A lysine sat at the end of a helix, its long side chain offering both a greasy stalk and a positive tip. Around it lay the site we examined on a DUF2218 domain-containing protein from Roseobacteraceae.

The target sequence was: MQLHSTFSTQRGGRYLSALCHHFGRKVEAWCDADTGWVTFPFGRCDLKQDVSGLRLVISATSQADLDRVVQVVTSHLERFAFLEHPELEWNHPAETSPSAMSEPTPHH

The starting binder, an antibody Fv, was: VH: QVQLQQSGPELVKPGASVKISCKASGYTFTEYLINWVKQRPGQGLEWIGRIYPKNGYINYSEKFKGKATLTADKSSSTAYMHLSSLTSVDSAVYFCARSSMDFDDDDLLDYWGQGTSVTVSS VL: DILLTQSPAILSVSPGERVSLSCRASQSIDRGLHWYQQRTNGSPRPLIKYATELLSGIPSRFSGSGSGTDFTLNINSVESEDIADYFCQQGYNIPLTFGAGTKLELK

Structure prediction before any mutation:
Amino acid sequence: MQLHSTFSTQRGGRYLSALCHHFGRKVEAWCDADTGWVTFPFGRCDLKQDVSGLRLVISATSQADLDRVVQVVTSHLERFAFLEHPELEWNHPAETSPSAMSEPTPHH
Amino acid sequence: QVQLQQSGPELVKPGASVKISCKASGYTFTEYLINWVKQRPGQGLEWIGRIYPKNGYINYSEKFKGKATLTADKSSSTAYMHLSSLTSVDSAVYFCARSSMDFDDDDLLDYWGQGTSVTVSS
Amino acid sequence: DILLTQSPAILSVSPGERVSLSCRASQSIDRGLHWYQQRTNGSPRPLIKYATELLSGIPSRFSGSGSGTDFTLNINSVESEDIADYFCQQGYNIPLTFGAGTKLELK
Repeated sequence: MQLHSTFSTQRGGRYLSALCHHFGRKVEAWCDADTGWVTFPFGRCDLKQDVSGLRLVISATSQADLDRVVQVVTSHLERFAFLEHPELEWNHPAETSPSAMSEPTPHH
Repeated sequence: QVQLQQSGPELVKPGASVKISCKASGYTFTEYLINWVKQRPGQGLEWIGRIYPKNGYINYSEKFKGKATLTADKSSSTAYMHLSSLTSVDSAVYFCARSSMDFDDDDLLDYWGQGTSVTVSS
Repeated sequence: DILLTQSPAILSVSPGERVSLSCRASQSIDRGLHWYQQRTNGSPRPLIKYATELLSGIPSRFSGSGSGTDFTLNINSVESEDIADYFCQQGYNIPLTFGAGTKLELK
């Protein structure tokens, strides 16, 4: 089970590094300048940044664990990026979209 | 009532291995972490590692990598620790202890087993 | 690894005395410190979580204070049942680490 979110920012590298180093206190995590990952007991977060922002992909084996990853990742990004007031939207993968005209899927 | 029941005392020779069990009851075994802690007389407590029984996710203390192997059996609600290549410094009481899956709880060990004494005679 | 230093190593007191047990961390751990009681031949029992939060079923004579690097467990009127070892534990980082303990004795 997966969800995706994108946070538009010029500080994507800063937040990528902050999230991976912070979570790495208690769980396995790794990053370089542009990509990273964190493995929680209850799921995984993959991170990628570029000049447009920070892309987050979370995965878990159950809905309850997926909700745990959403809560943990969202709350920590909100703390690190408090001056930018992030409002993350978590969406299913777009490969099941009924519109080929690049309209985003509704929030779930 | 949450309970962690450990296997009985072990008396073994140097070079041997032991496998300690920790049977959980009174809660959903797959919803919590099981930690393992070593206590030597006068040396205090040392964290060995923890396991998430639902999927086998493990963290080891670096000191115990290669010494301890953690496993869990969901069907019997039992966690195990295997200790290999035992020497006199491995003589200790070993505890299992439960902790929450909540990342923000800072790893409180809320319920402990009764302890398993391992004595390595030389 | 985060080192926790407990003092004193042994504390001898009379019933009814107020005692304070110290735990100092080698780096800031915010409020990520827990206190445990262990009676002779017993398992550790949590008393205080997150430096200050009294756990359910623990007598109100126990309290905790501190944050960052300097933490205190208080017993405001020691009773004979309080004779035990007391350990602090940090859960801020893995590996989890423990103080060496304070042994509380009656005079």

All structures and binding effects here were computed, and none was observed experimentally. H: and L: mark the binder's heavy and light chains, each numbered sequentially, and unprefixed residues belong to the target.

That lysine was K26. At the start, H:F103 in CDR-H3 rested against it and against F23, F40, V72 and H76. CDR-H2 gathered around P41, while CDR-L3 met R25. Each mutant was built on, and compared with, the best design so far.

Against the target, H:L33F/H:Y57L made for a worse predicted binder. H:L33 in CDR-H1 had touched P41, while H:Y57 in CDR-H2 had covered T39, F40 and P41 and hydrogen-bonded to the T39 backbone. Leucine could not keep that bond, but the mutant's pose was too uncertain to confirm a cause.

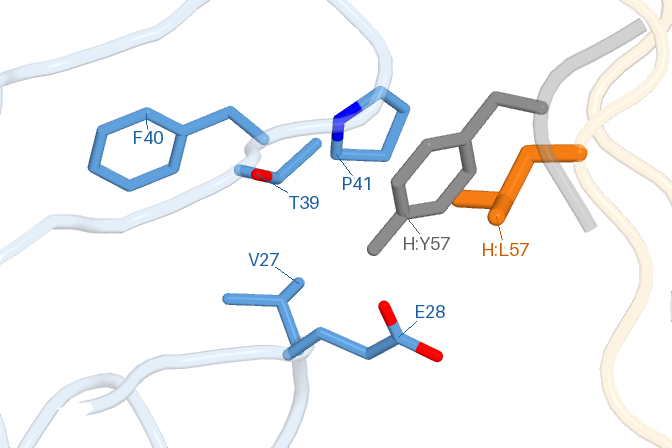
H:Y57L near T39, F40 and P41, with the old side chain gray, the new one orange and target residues blue. Throughout, dashed lines are the polar contacts of just the one model drawn; some don't hold up in repeat predictions, and the text doesn't count them.

With H:Y57V/H:N59W in CDR-H2, the complex was predicted to form less readily. Valine removed the ring lying over P41, and tryptophan added bulk where asparagine had only grazed K26 and E28. Again, no dependable pose emerged.

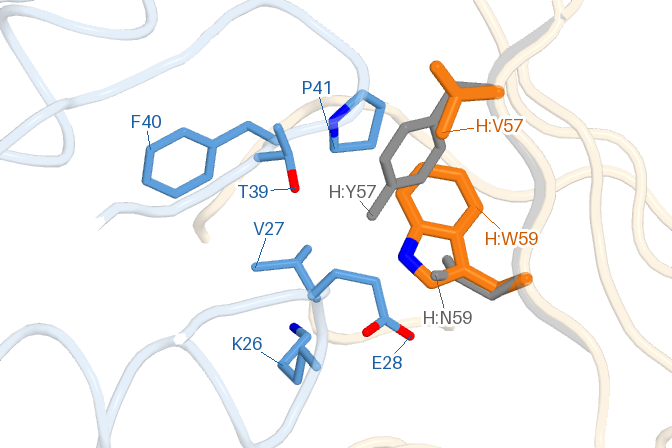
H:Y57V/H:N59W laid onto the earlier pose, near K26, E28 and P41.

Under H:Y52T, also in CDR-H2, the modelled interaction was disfavoured. The tyrosine had leaned on P41. Threonine was perhaps too short and polar to cover the proline, though its placement was uncertain.

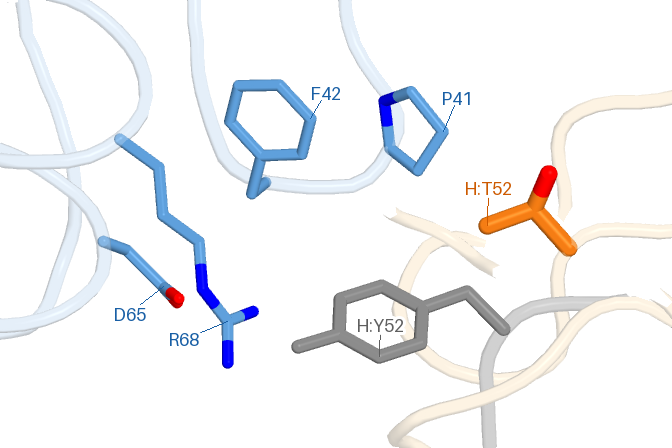
H:Y52T near P41, F42, D65 and R68.

H:M101L in CDR-H3 made for a better predicted binder and became the best design so far. Methionine had touched P41 and F42, whereas leucine kept only P41. H:Y52 now reached F42, H:K54 settled against D65, and H:D104 hydrogen-bonded to H76. The less flexible leucine may have helped its neighbours seat themselves.

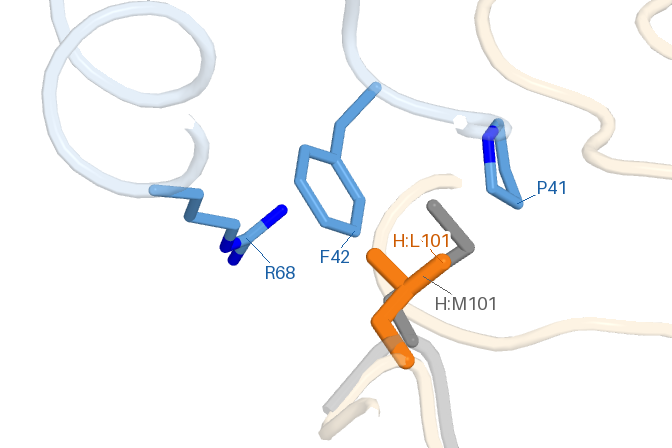
H:M101L near P41, F42 and R68.

With H:L33K/L:N93F, the complex was expected to form much less readily. In CDR-L3, phenylalanine lay against R25 just as asparagine had. The lysine gave up the P41 contact, and the salt bridge from H:E31 to R68 disappeared. A positive charge may have suited this partly basic surface poorly.

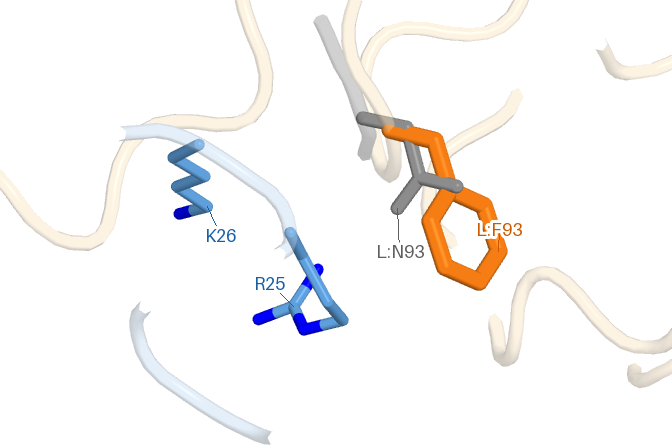
L:N93F beside R25 and K26.

Under H:L101S/H:D104S, the computed interaction was strongly disfavoured. These CDR-H3 residues had supplied a hydrophobic contact with P41, a hydrogen bond to H76 and a salt bridge to R79. Serines offered neither bulk nor charge, a plausible explanation, although the pose remained unresolved.

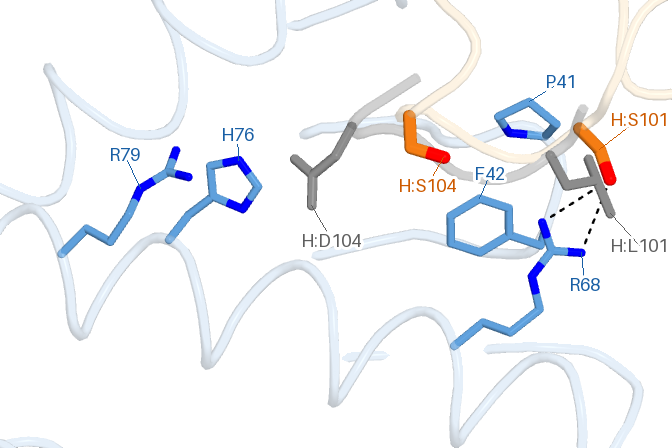
H:L101S/H:D104S near P41, H76 and R79.

H:L101W/H:D107N, in the same loop, made for a far worse predicted binder. Tryptophan spread beyond P41 onto V27, F40 and F42, while position 107 still only brushed K26. However, H:D104 lost both H76 and R79, suggesting that the extra bulk came at a neighbour's expense.

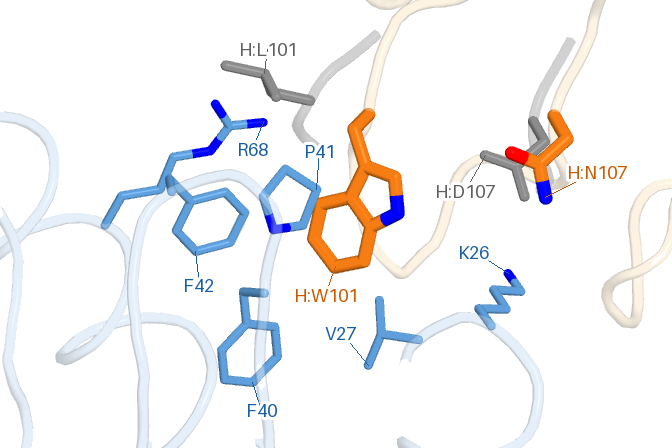
H:L101W/H:D107N near K26, V27, F40, P41 and F42.

With H:N55G/L:I94V, the complex was predicted to form less readily. Valine preserved the CDR-L3 contacts with K26 and the R25 backbone. Glycine in CDR-H2 dropped a hydrogen bond to the P41 backbone, and H:Y57 let go of T39, so that loop seemed the likelier source of trouble.

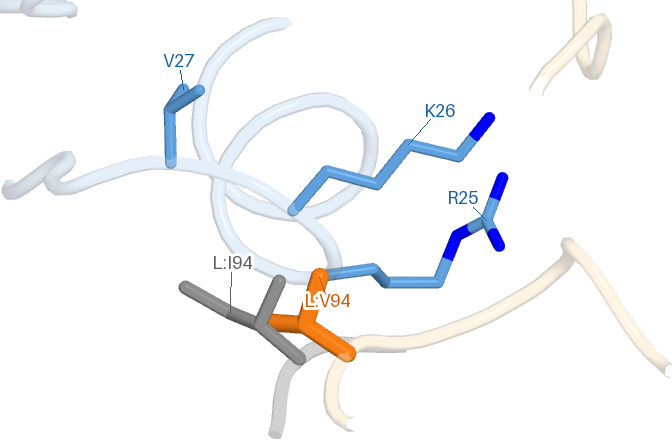
L:I94V beside R25, K26 and V27.

Under H:Y52L/H:K54F, the modelled interaction was favoured, and both mutations were carried forward. Tyrosine had touched P41 and F42 and bonded to D65 and R68, while lysine had bonded to S62 and D65. In a shifted pose, leucine met V27 and P41, and phenylalanine covered F40 and P41. H:L33 moved to K26, and H:R50 switched from the K26 backbone to that of R25. Covering this hydrophobic patch apparently outweighed the lost polar bonds.

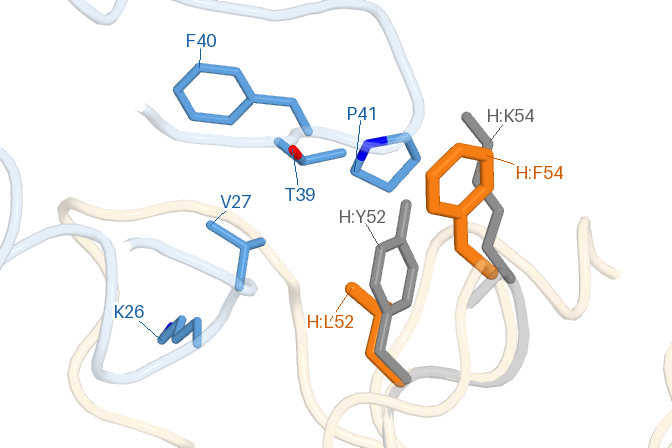
H:Y52L/H:K54F near V27, F40 and P41, with the old binder laid onto the new pose.

H:Y57F/H:D105R made for a better predicted binder and became the best design so far. Phenylalanine gave up a hydrogen bond to the G24 backbone but added R25 to the ring's contacts with K26, V27 and E28. In CDR-H3, position 105 lost its backbone bond to K26, which the arginine hardly reached. Broader ring contact may have helped, but neither mutation was tested alone.

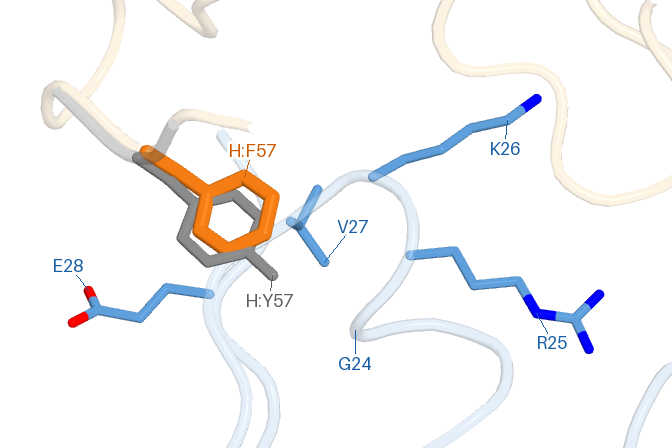
H:Y57F along G24, R25, K26, V27 and E28.

With H:D102N/H:D104Y in CDR-H3, the complex was expected to form much less readily. Position 102 lost its backbone bond to K26. Tyrosine touched V72 and H76 and bonded to Q71 and S75, but gave up the R79 salt bridge. The pose shifted, also parting H:E31 from R68.

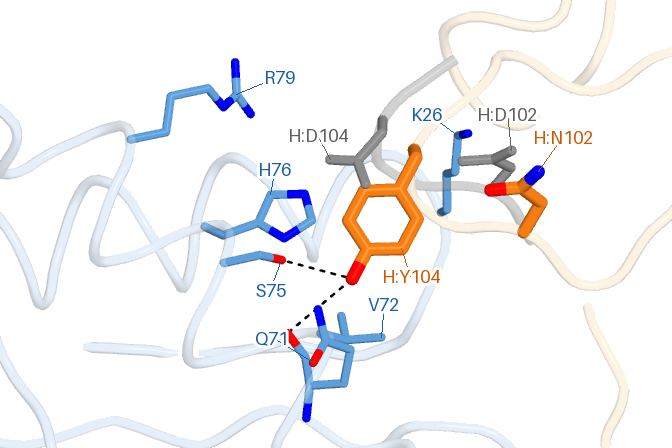
H:D102N/H:D104Y near K26, V72, S75, H76 and R79.

Under H:D104Y/H:L108P, the computed interaction was disfavoured. Tyrosine bonded to S75 and lay against H76 and R79 without a charge to pair with the arginine. Position 108 in CDR-H3 made no lasting target contact before or after. Elsewhere, H:D107 lost its salt bridge to K26, while H:D106 gained one to R25.

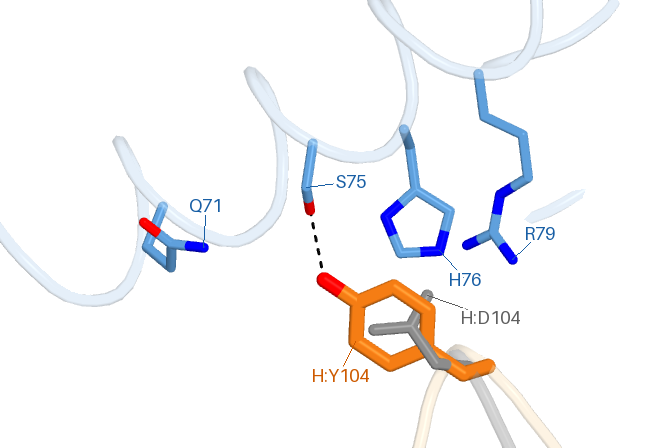
H:D104Y near Q71, S75, H76 and R79.

H:E31D/H:D104Y made for a far worse predicted binder. The shorter acid in CDR-H1 scarcely reached R68, and tyrosine again lay against R79 where aspartate had paired with it. Both salt bridges to these helical arginines were gone, and the pose shifted.

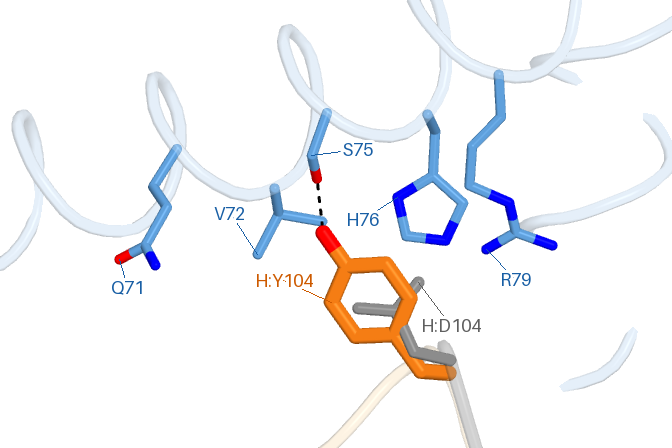
H:D104Y near V72, S75, H76 and R79.

With H:F57L/H:F103Y, the complex was predicted to form much less readily. Leucine removed the ring spanning R25 to E28. Tyrosine added a hydroxyl to the ring nestled among F23, V27, F40 and V72, where a polar group might lack a partner. Without a reliable pose, either explanation stayed tentative.

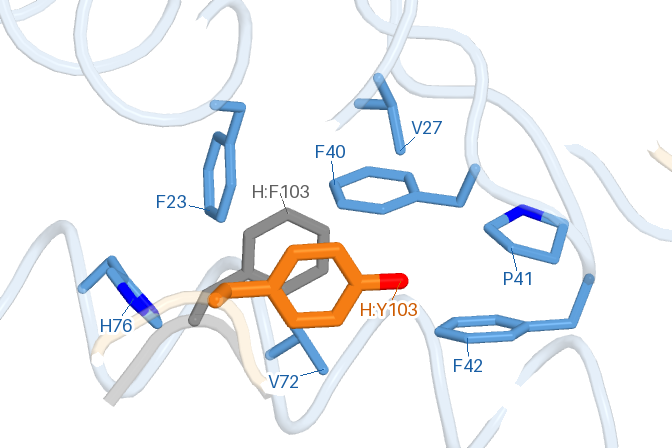
H:F103Y near F23, V27, F40, V72 and H76.

Under H:D104Y alone, the modelled interaction was strongly disfavoured. Tyrosine touched S75 and H76, but the H76 hydrogen bond and R79 salt bridge vanished, and the shifted pose separated H:E31 from R68. This isolated position 104 and suggested that a ring could not replace its acid. The contacts did not clearly explain the milder loss alongside H:L108P.

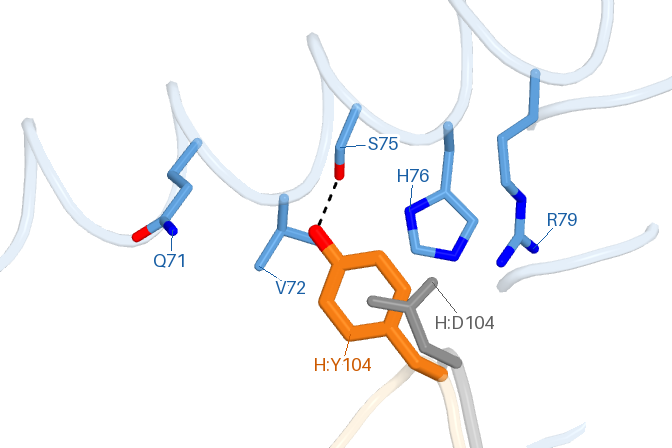
H:D104Y near S75, H76 and R79.

H:F103D/H:D107G made for a far worse predicted binder. Aspartate put a charge in place of the ring facing F23, F40 and V72, and glycine removed the salt bridge to K26. Both looked costly, though the mutant could not be placed with confidence.

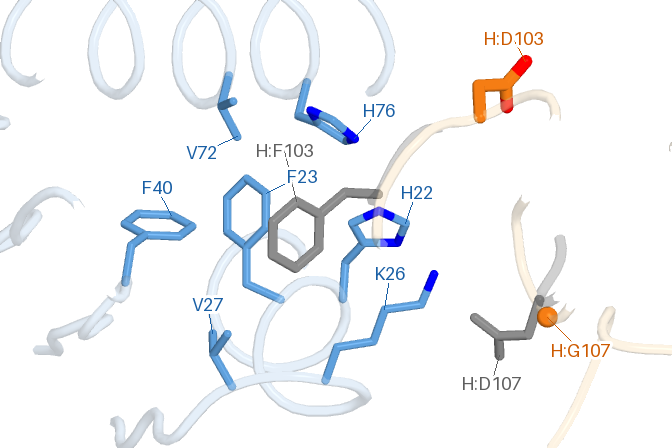
H:F103D/H:D107G laid onto the earlier pose, near F23, K26, F40 and V72.

With H:S100L in CDR-H3, the complex was expected to form much less readily. Serine had only skimmed K26, and leucine found no stable contact. Yet the pose shifted, breaking the links from H:E31 to R68 and from H:L33 to K26. Perhaps the loop needed a small residue here to keep its shape.

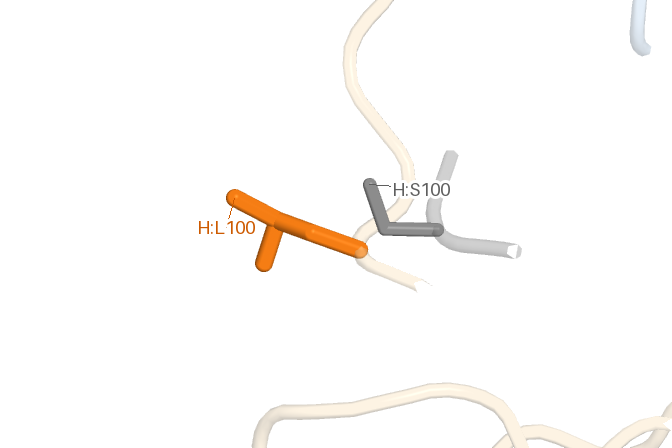
H:S100L, with no target residue close enough to be drawn.

Under H:F57Y/H:L101Y, the computed interaction was strongly disfavoured. Position 57 regained its hydroxyl, and a large ring replaced the leucine that by now fitted against K26, V27 and P41. Crowding at 101 would agree with the tryptophan mutant, but the pose was too doubtful to establish it.

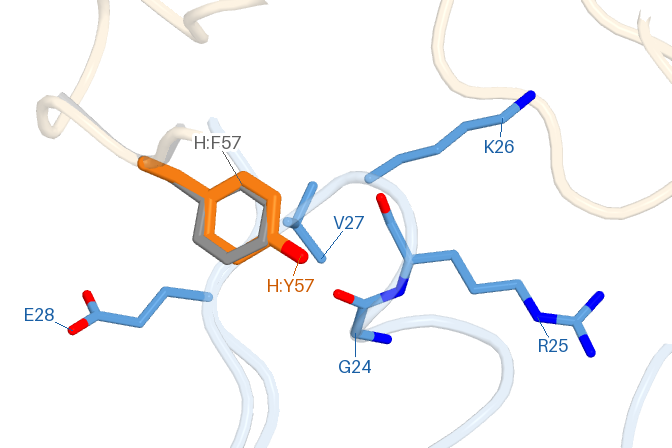
H:F57Y laid onto the earlier pose, along G24 to E28.

The best design overall carried H:Y52L/H:K54F/H:Y57F/H:M101L/H:D105R. It was predicted to bind far better than the start, with a confidently modelled interface.

Its sequence was: VH: QVQLQQSGPELVKPGASVKISCKASGYTFTEYLINWVKQRPGQGLEWIGRILPFNGFINYSEKFKGKATLTADKSSSTAYMHLSSLTSVDSAVYFCARSSLDFDRDDLLDYWGQGTSVTVSS VL: DILLTQSPAILSVSPGERVSLSCRASQSIDRGLHWYQQRTNGSPRPLIKYATELLSGIPSRFSGSGSGTDFTLNINSVESEDIADYFCQQGYNIPLTFGAGTKLELK

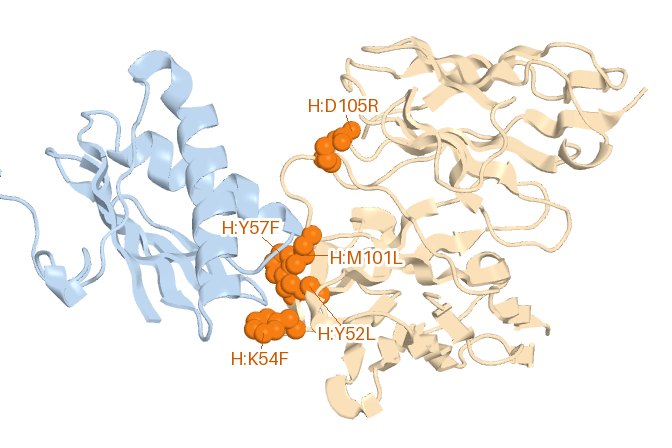
The final complex, with the target pale blue, the binder pale orange and side chains differing from the start as orange spheres.

So what did this target want? The predictions favoured hydrophobic cover for V27, F40 and P41, supplied by leucines at H:52 and H:101 and phenylalanine at H:54. They favoured keeping phenylalanine at H:103, against F23 and V72, and a ring at H:57, along R25 to E28. Around that core they favoured acids facing basic residues: H:E31 for R68, H:D107 for K26 and, most clearly, H:D104 for H76 and R79.

Single mutations argued against tyrosine at H:104, bulk at H:100 and threonine at H:52. Paired mutations, less conclusively, argued against serine or large rings at H:101, polar groups at H:103, aliphatic residues at H:57 and lysine at H:33.